A phenylalanine, its broad aromatic ring next to a glycine with no side chain at all, marks a helical patch on the bacterial flagellar protein FliJ. That patch is the target for a 73-residue minibinder. Every structure and binding outcome described here is computed, and none is measured.

Target sequence: MKRFKYSLETVLDYKTQVLDNLKTEHAAIVRNVNQKKEEIEQLKEQLNGFQYGFDCTKTQGASIESYWLYDRCIEGMEKKIDEQKVQLNLLERQEEQKKNEVVAANIDTSRYEKLKGRRFNEHQKAEMKEEEAFMEEFVIRGITVAGRMRHGGRG

Starting binder: MNANELFIAFLKAAARGDVKEAERLLELFKAEVERMEADAKAGKETEDTNPGQLRAAKGLLKFLENQFEELKQ

Co-folded model of the target and the binder:
Amino acid sequence: MKRFKYSLETVLDYKTQVLDNLKTEHAAIVRNVNQKKEEIEQLKEQLNGFQYGFDCTKTQGASIESYWLYDRCIEGMEKKIDEQKVQLNLLERQEEQKKNEVVAANIDTSRYEKLKGRRFNEHQKAEMKEEEAFMEEFVIRGITVAGRMRHGGRG
Amino acid sequence: MNANELFIAFLKAAARGDVKEAERLLELFKAEVERMEADAKAGKETEDTNPGQLRAAKGLLKFLENQFEELKQ
Repeated sequence: MKRFKYSLETVLDYKTQVLDNLKTEHAAIVRNVNQKKEEIEQLKEQLNGFQYGFDCTKTQGASIESYWLYDRCIEGMEKKIDEQKVQLNLLERQEEQKKNEVVAANIDTSRYEKLKGRRFNEHQKAEMKEEEAFMEEFVIRGITVAGRMRHGGRG
Repeated sequence: MNANELFIAFLKAAARGDVKEAERLLELFKAEVERMEADAKAGKETEDTNPGQLRAAKGLLKFLENQFEELKQ
């Protein structure tokens, strides 16, 4: 019985540690995803600035040099945003994979907890039946011993 | 000089490596964005107080700040 209890507790402790580690790893990936999203939004704001400046240059009839500068800024920023979106997609896939690992580990830990609970209940019921049988045997032996003493004058 | 002219002037100064002129122009650009914000809060309705234009100017400012940091390196 001691061996059974220690083994189950040791396994459950390990599974809980694995689950906690996975949750920590997942949280770190989520932070990275959110940070990348913010970086992309900042780049989009810069792109919007370039597009607005480009439109102003066209309306005001500014130099051809100004027009080319804004055009190159827009093109470069669009390319940079596309590259960052690719990186975001990779991070999002990593987040989903880790999330699935957390879910699977949580299910596994919960199943083991329920198993431990059922085995503990079975153990307690068996101990109660053993105690009842022992007490019944003790009473029967006591009656038998007492009966022999009253019968011991026979012969 | 308006925000558009300051932006172009900064890019030209940065392209020739003129760190001191780029810094001066960046501070002027910052001051122009601050003026636009103050006018918007005061309820003035000009082209400079348009929420889209203010947001665009702030995007340009962020870009210029990043470029200046790279220039100093």

The binder's first helix meets the target around Glu65 and Tyr70, its third helix runs past the target's Gln46, Gly49 and Tyr52, and both reach the phenylalanine, Phe50. Each round mutates the baseline, meaning the best design so far, and is judged against it.

## Round 1: Ala56

What happens when the binder's third helix takes the mutation alanine 56 to histidine?

Result: The variant scores below the baseline. Ala56 rests against target Tyr52, whereas the histidine variant cannot be placed reliably on the target. An imidazole ring may need more room than this methyl group occupies.

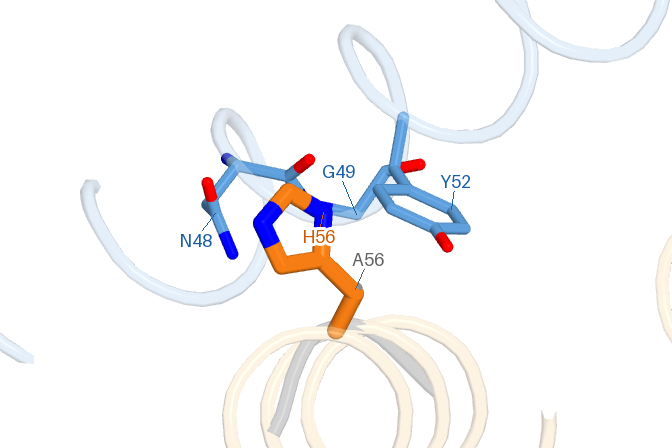
Alanine 56 to histidine, overlaid on the earlier pose, with the old side chain gray, the new one orange, and target Asn48, Gly49 and Tyr52 blue. These views use one predicted model apiece and draw its polar contacts as dashes; only those that persist from model to model count as bonds in the text.

## Round 2: Phe63

How does phenylalanine 63 to isoleucine, further along that helix, fare?

Result: It is expected to hurt. Phe63 lies against target Gln46, Phe50 and Met77, and the binding arrangement becomes uncertain without it. Isoleucine is also hydrophobic, but its shorter, branched shape probably cannot cover the same surface.

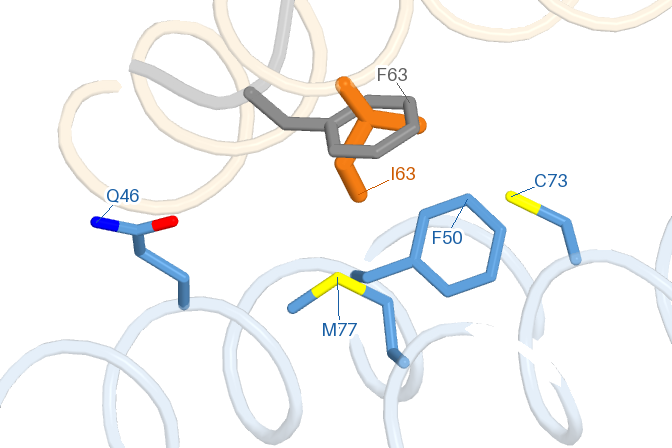
Phenylalanine 63 to isoleucine, with target Gln46, Phe50, Cys73 and Met77.

## Round 3: Phe7 and Ile8

What comes of pairing phenylalanine 7 to tryptophan with isoleucine 8 to tyrosine in the first helix?

Result: The calculation disfavors the pair. In the baseline, Phe7 touches target Phe50 and Tyr70, while Ile8 sits among target Ser66, Leu69 and Tyr70. The larger replacements may crowd this area, but no dependable complex emerges, and neither can be blamed alone.

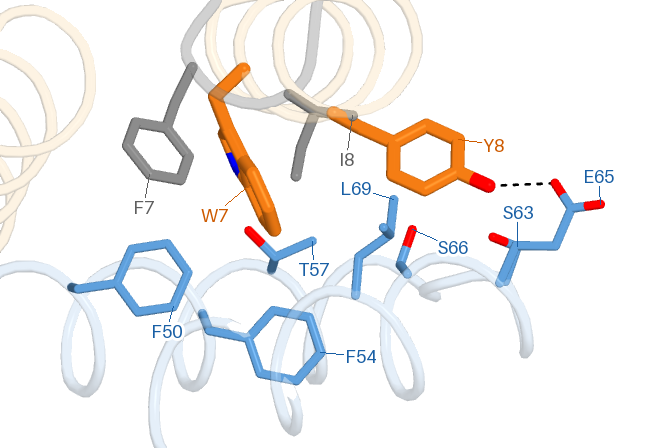
Phenylalanine 7 to tryptophan and isoleucine 8 to tyrosine, with target residues including Phe50, Ser66 and Leu69.

## Round 4: Leu60

Does leucine 60 to asparagine, in the third helix, help or hurt?

Result: The variant is less likely to bind, by the model. Leu60 covers target Gly49 and Phe50, where the glycine leaves room for a side chain to approach the backbone. Asparagine is similar in size but polar, which may explain why the variant has no clear placement.

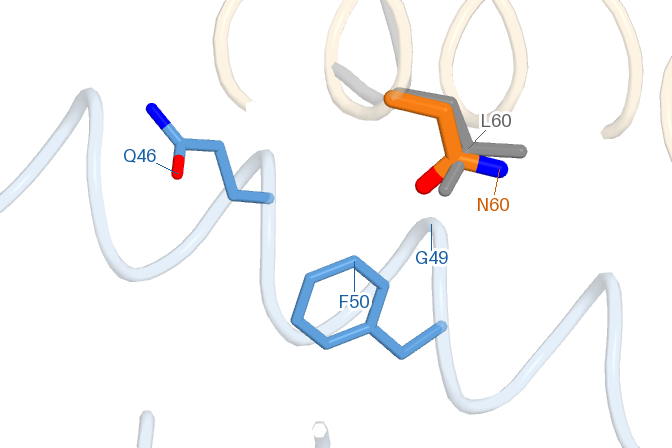
Leucine 60 to asparagine, with target Gln46, Gly49 and Phe50.

## Round 5: Phe7

What does phenylalanine 7 to tyrosine, which adds just a hydroxyl, do?

Result: It is expected to reduce affinity. The original ring nestles against target Phe50 and Tyr70, but the new complex is uncertain. Burying a hydroxyl takes both space and a hydrogen-bond partner, and this spot may lack one or both.

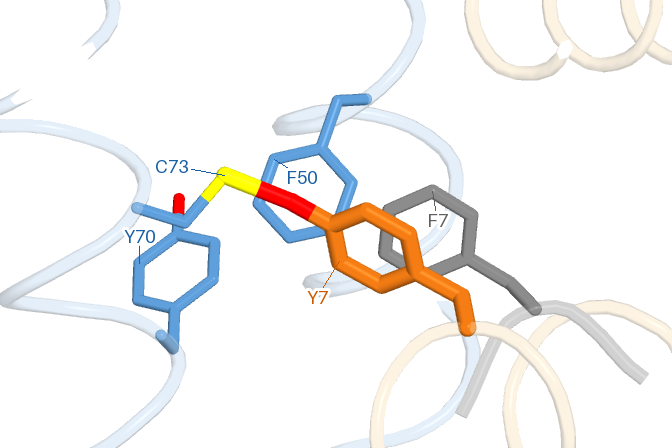
Phenylalanine 7 to tyrosine, with target Phe50, Tyr70 and Cys73.

## Round 6: Leu60

How does the binder respond to leucine 60 to serine?

Result: This variant scores below the baseline, which is still the starting design. Its position on the target is unresolved. Small, polar serine presumably leaves bare much of what leucine covers on target Gly49 and Phe50.

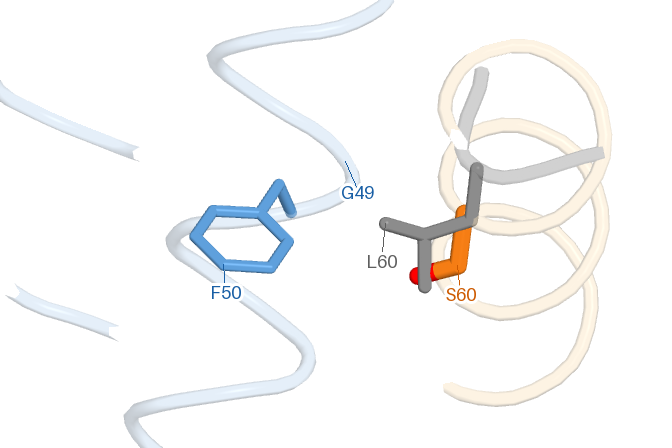
Leucine 60 to serine, with target Gly49 and Phe50.

## Round 7: Gly52

What follows from glycine 52 to glutamate, early in the binder's third helix?

Result: The calculation strongly favors it, and it becomes the baseline. Gly52 only grazes target Asn48, while the binder's new Glu52 leans against the target's Tyr52. Its methylene groups plausibly give the aromatic ring a surface to rest on. Replacing flexible glycine may also steady the helix.

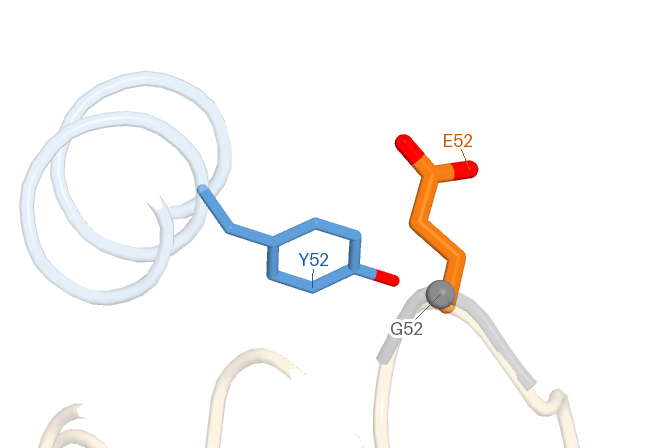
Glycine 52 to glutamate on the binder, beside the target's Tyr52.

## Round 8: Thr46

Does threonine 46 to serine, in a binder loop, make a difference?

Result: It scores above the baseline and is carried forward with Glu52. The mutation removes a methyl group and keeps the hydroxyl. Neither residue has a lasting contact with the target, so the contacts do not explain the gain.

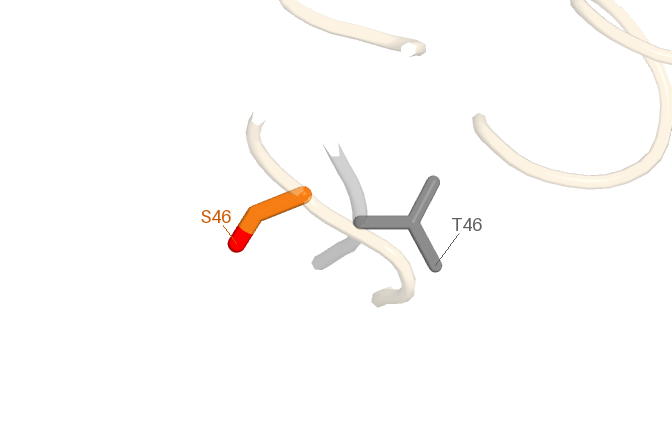
Threonine 46 to serine, with no target residue near enough to draw.

## Round 9: Phe63

What is the effect of phenylalanine 63 to serine on this updated baseline?

Result: Binding becomes far less likely, by the model. The ring that meets target Gln46, Phe50 and Met77 is gone, and no trustworthy arrangement remains. Serine probably offers too little nonpolar surface to the target's ring and methionine side chain.

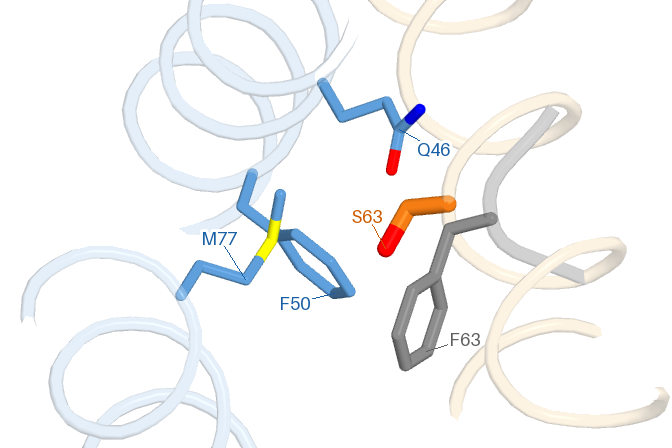
Phenylalanine 63 to serine, with target Gln46, Phe50 and Met77.

## Round 10: Leu60

Where does leucine 60 to histidine leave the design?

Result: It scores far below the baseline. Leucine's fit over target Gly49 and Phe50 gives way to an ill-defined complex. Histidine has bulk, but it is flat and polar, which suggests that filling the space is not enough.

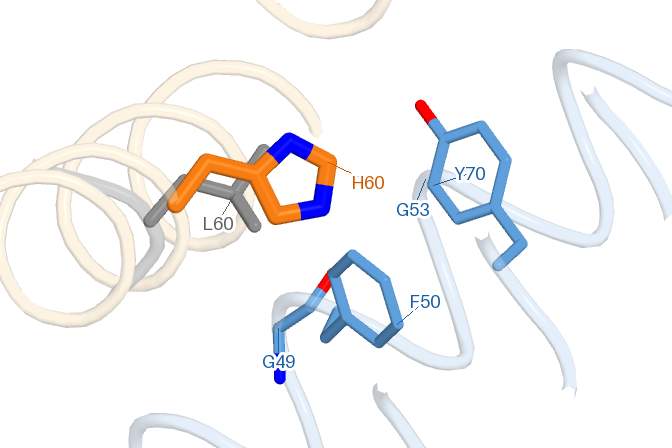
Leucine 60 to histidine, with target Gly49, Phe50, Gly53 and Tyr70.

## Round 11: Asn4

What does asparagine 4 to glutamine, in the first helix, change?

Result: It is expected to reduce affinity sharply. Asn4 hydrogen-bonds to target Tyr70, whereas Gln4, one methylene longer, bonds to the backbone of target Gly53. The binder's Phe7 also loses a contact that it makes with target Cys73 in the baseline. The amide's reach appears to matter, both for its own partner and for the fit nearby.

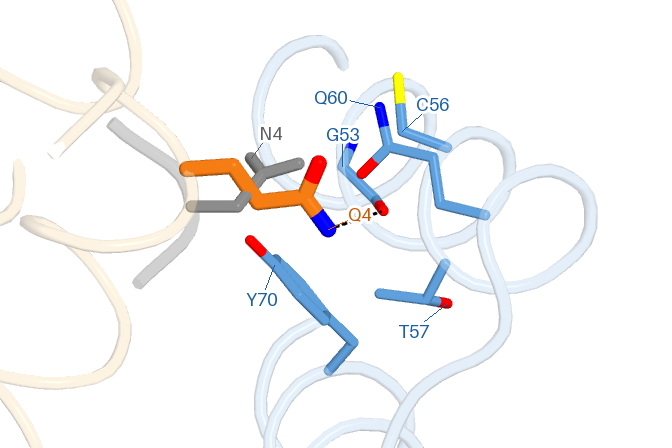
Asparagine 4 to glutamine, with target Gly53, Cys56, Thr57, Gln60 and Tyr70.

## Round 12: Phe63

How does phenylalanine 63 to valine compare with the baseline?

Result: The calculation strongly disfavors it. No reliable placement shows valine taking over the contacts with target Gln46, Phe50 and Met77. Taken with isoleucine and serine, this points to a need for the ring's size and shape as well as its hydrophobicity.

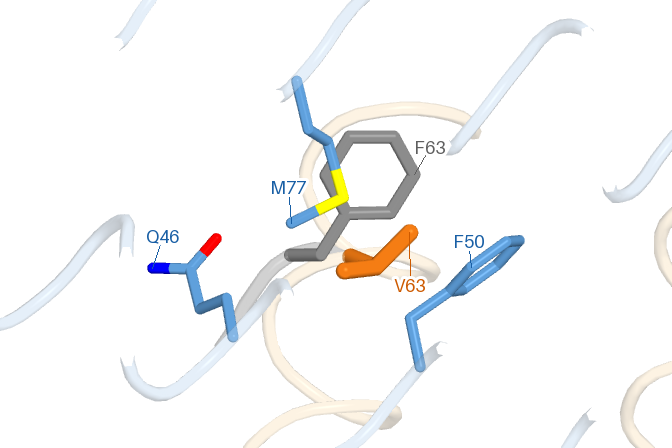
Phenylalanine 63 to valine, with target Gln46, Phe50 and Met77.

## Round 13: Lys12 and Lys62

What happens when lysine 12 to leucine, in the first helix, accompanies lysine 62 to glutamate, in the third?

Result: Together they are expected to hurt badly. In the baseline, Lys12 forms a salt bridge with target Glu65, and Lys62 lies along target Gln46. Leucine cannot keep the charge pair, and glutamate may be repelled by target Glu45. The variant's binding geometry is uncertain, and each mutation's share is unknown.

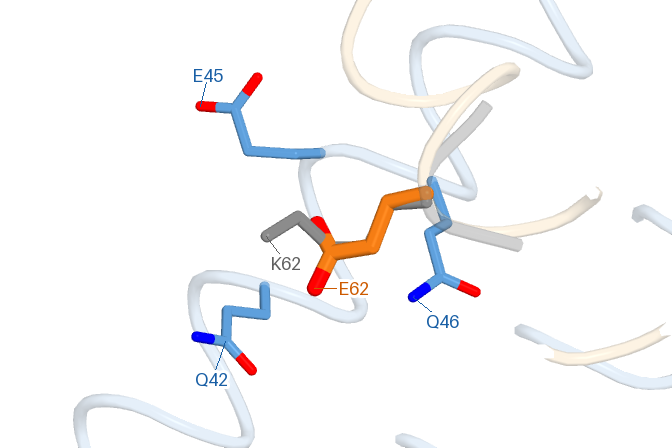
Lysine 62 to glutamate, with target Gln42, Glu45 and Gln46.

## Round 14: Leu11

Is leucine 11 to glutamate, in the first helix, a gain or a loss?

Result: The variant scores far below the baseline and cannot be positioned with confidence. Leu11 only brushes target Leu69 and Cys73, so lost contact hardly explains the drop. A charge may be costly beside these nonpolar residues, or it may disturb the binder's own fold.

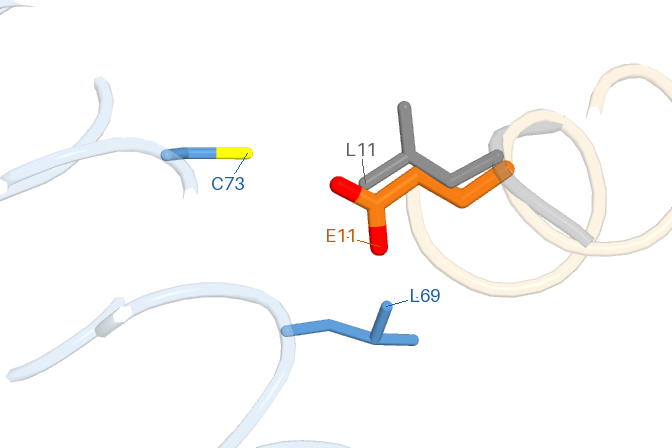
Leucine 11 to glutamate, overlaid on the earlier pose, with target Leu69 and Cys73.

## Round 15: Asn4 and Leu60

How do asparagine 4 to leucine and leucine 60 to valine fare together?

Result: By the model, this variant is much less likely to bind, and its placement is unclear. Leucine's side chain cannot make Asn4's hydrogen bond to target Tyr70, and valine may fall short of target Gly49 and Phe50. Either mutation, or both, could be responsible.

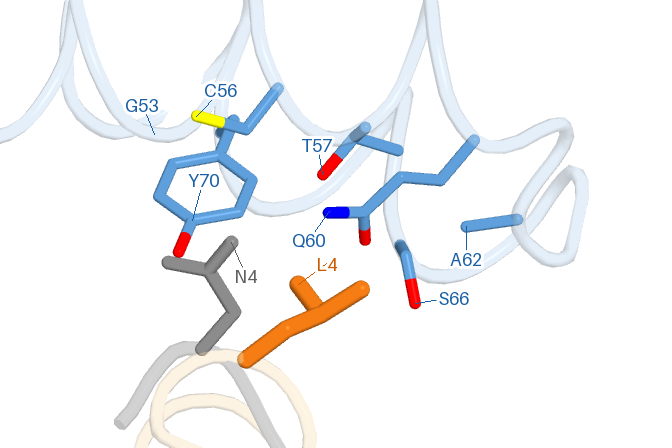
Asparagine 4 to leucine, overlaid on the earlier pose, with target residues including Gly53, Ser66 and Tyr70.

## Round 16: Gln53

What does glutamine 53 to tyrosine do in the third helix?

Result: A large loss of affinity is expected. Both the old and new side chains touch target Tyr52, but the binder's Glu52 now loses its contact with that ring. The bulky newcomer seems to displace a useful neighbor.

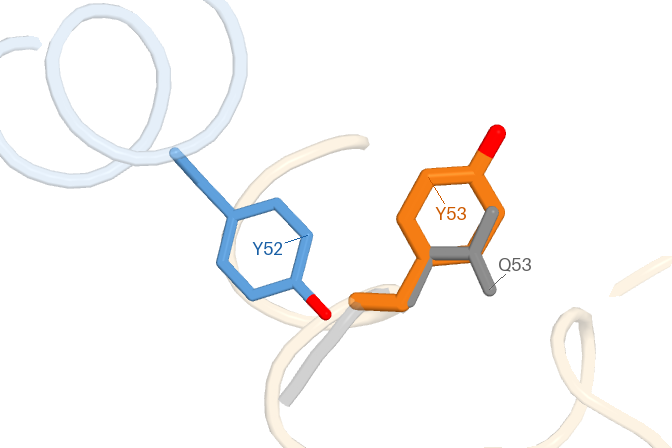
Glutamine 53 to tyrosine, with target Tyr52.

## Round 17: Gln53

And what of glutamine 53 to aspartate?

Result: It is heavily disfavored by the calculation. Glutamine rests on target Tyr52, while the aspartate variant yields no convincing complex. A negative charge held close to the backbone may sit poorly beside that ring and the binder's own Glu52.

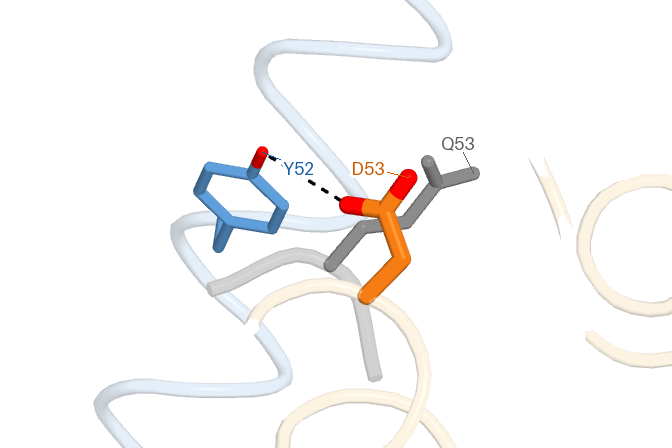
Glutamine 53 to aspartate, with target Tyr52.

## Round 18: Gln53 and Lys62

What comes of combining glutamine 53 to alanine with lysine 62 to glutamine?

Result: The pair is expected to enhance affinity, and both mutations are kept. Ala53 still touches target Tyr52. Gln62 retains lysine's contact with target Gln46, adds a hydrogen bond to it and reaches target Gln42. The binder's unchanged Arg55 also gains a salt bridge to target Glu45 and a contact with target Asn48. A small side chain and a neutral amide may let the helix settle more snugly, though neither earns the credit alone.

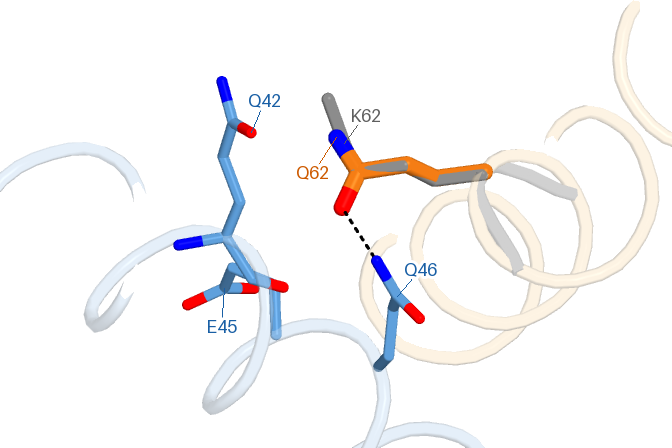
Lysine 62 to glutamine, with target Gln42, Glu45 and Gln46.

## The best design

The round 18 design is the best of the series, scoring far above the start with a confidently predicted interface. It carries threonine 46 to serine, glycine 52 to glutamate, glutamine 53 to alanine and lysine 62 to glutamine.

Final binder: MNANELFIAFLKAAARGDVKEAERLLELFKAEVERMEADAKAGKESEDTNPEALRAAKGLLQFLENQFEELKQ

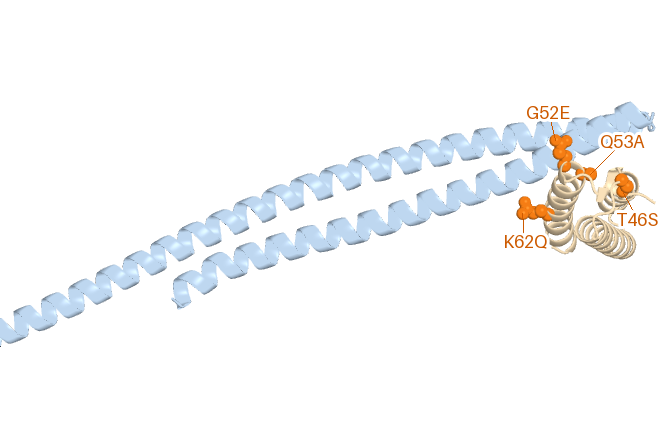
The final complex, with the target pale blue, the binder pale orange and side chains that differ from the start as orange spheres.

## What this target wants

The predictions favor a nonpolar center, with binder Phe7, Leu60 and Phe63 gathered around target Phe50, and binder Ile8 against target Leu69 and Tyr70. Around target Tyr52, they favor glutamate over glycine at binder position 52, accompanied by compact alanines at 53 and 56.

At the edges, the favored design has matched polar partners. Binder Asn4 and Gln62 hydrogen-bond to target Tyr70 and Gln46 respectively, and binder Lys12 and Arg55 pair with target Glu65 and Glu45. Serine is preferred at binder loop position 46, for reasons the interface does not reveal.

On the binder, the predictions argue against smaller, nonaromatic residues at 63, polar ones at 60, an added hydroxyl at 7 and a longer amide at 4. They also favor keeping negative charge away from 11 and 53, and bulky rings away from 53 and 56.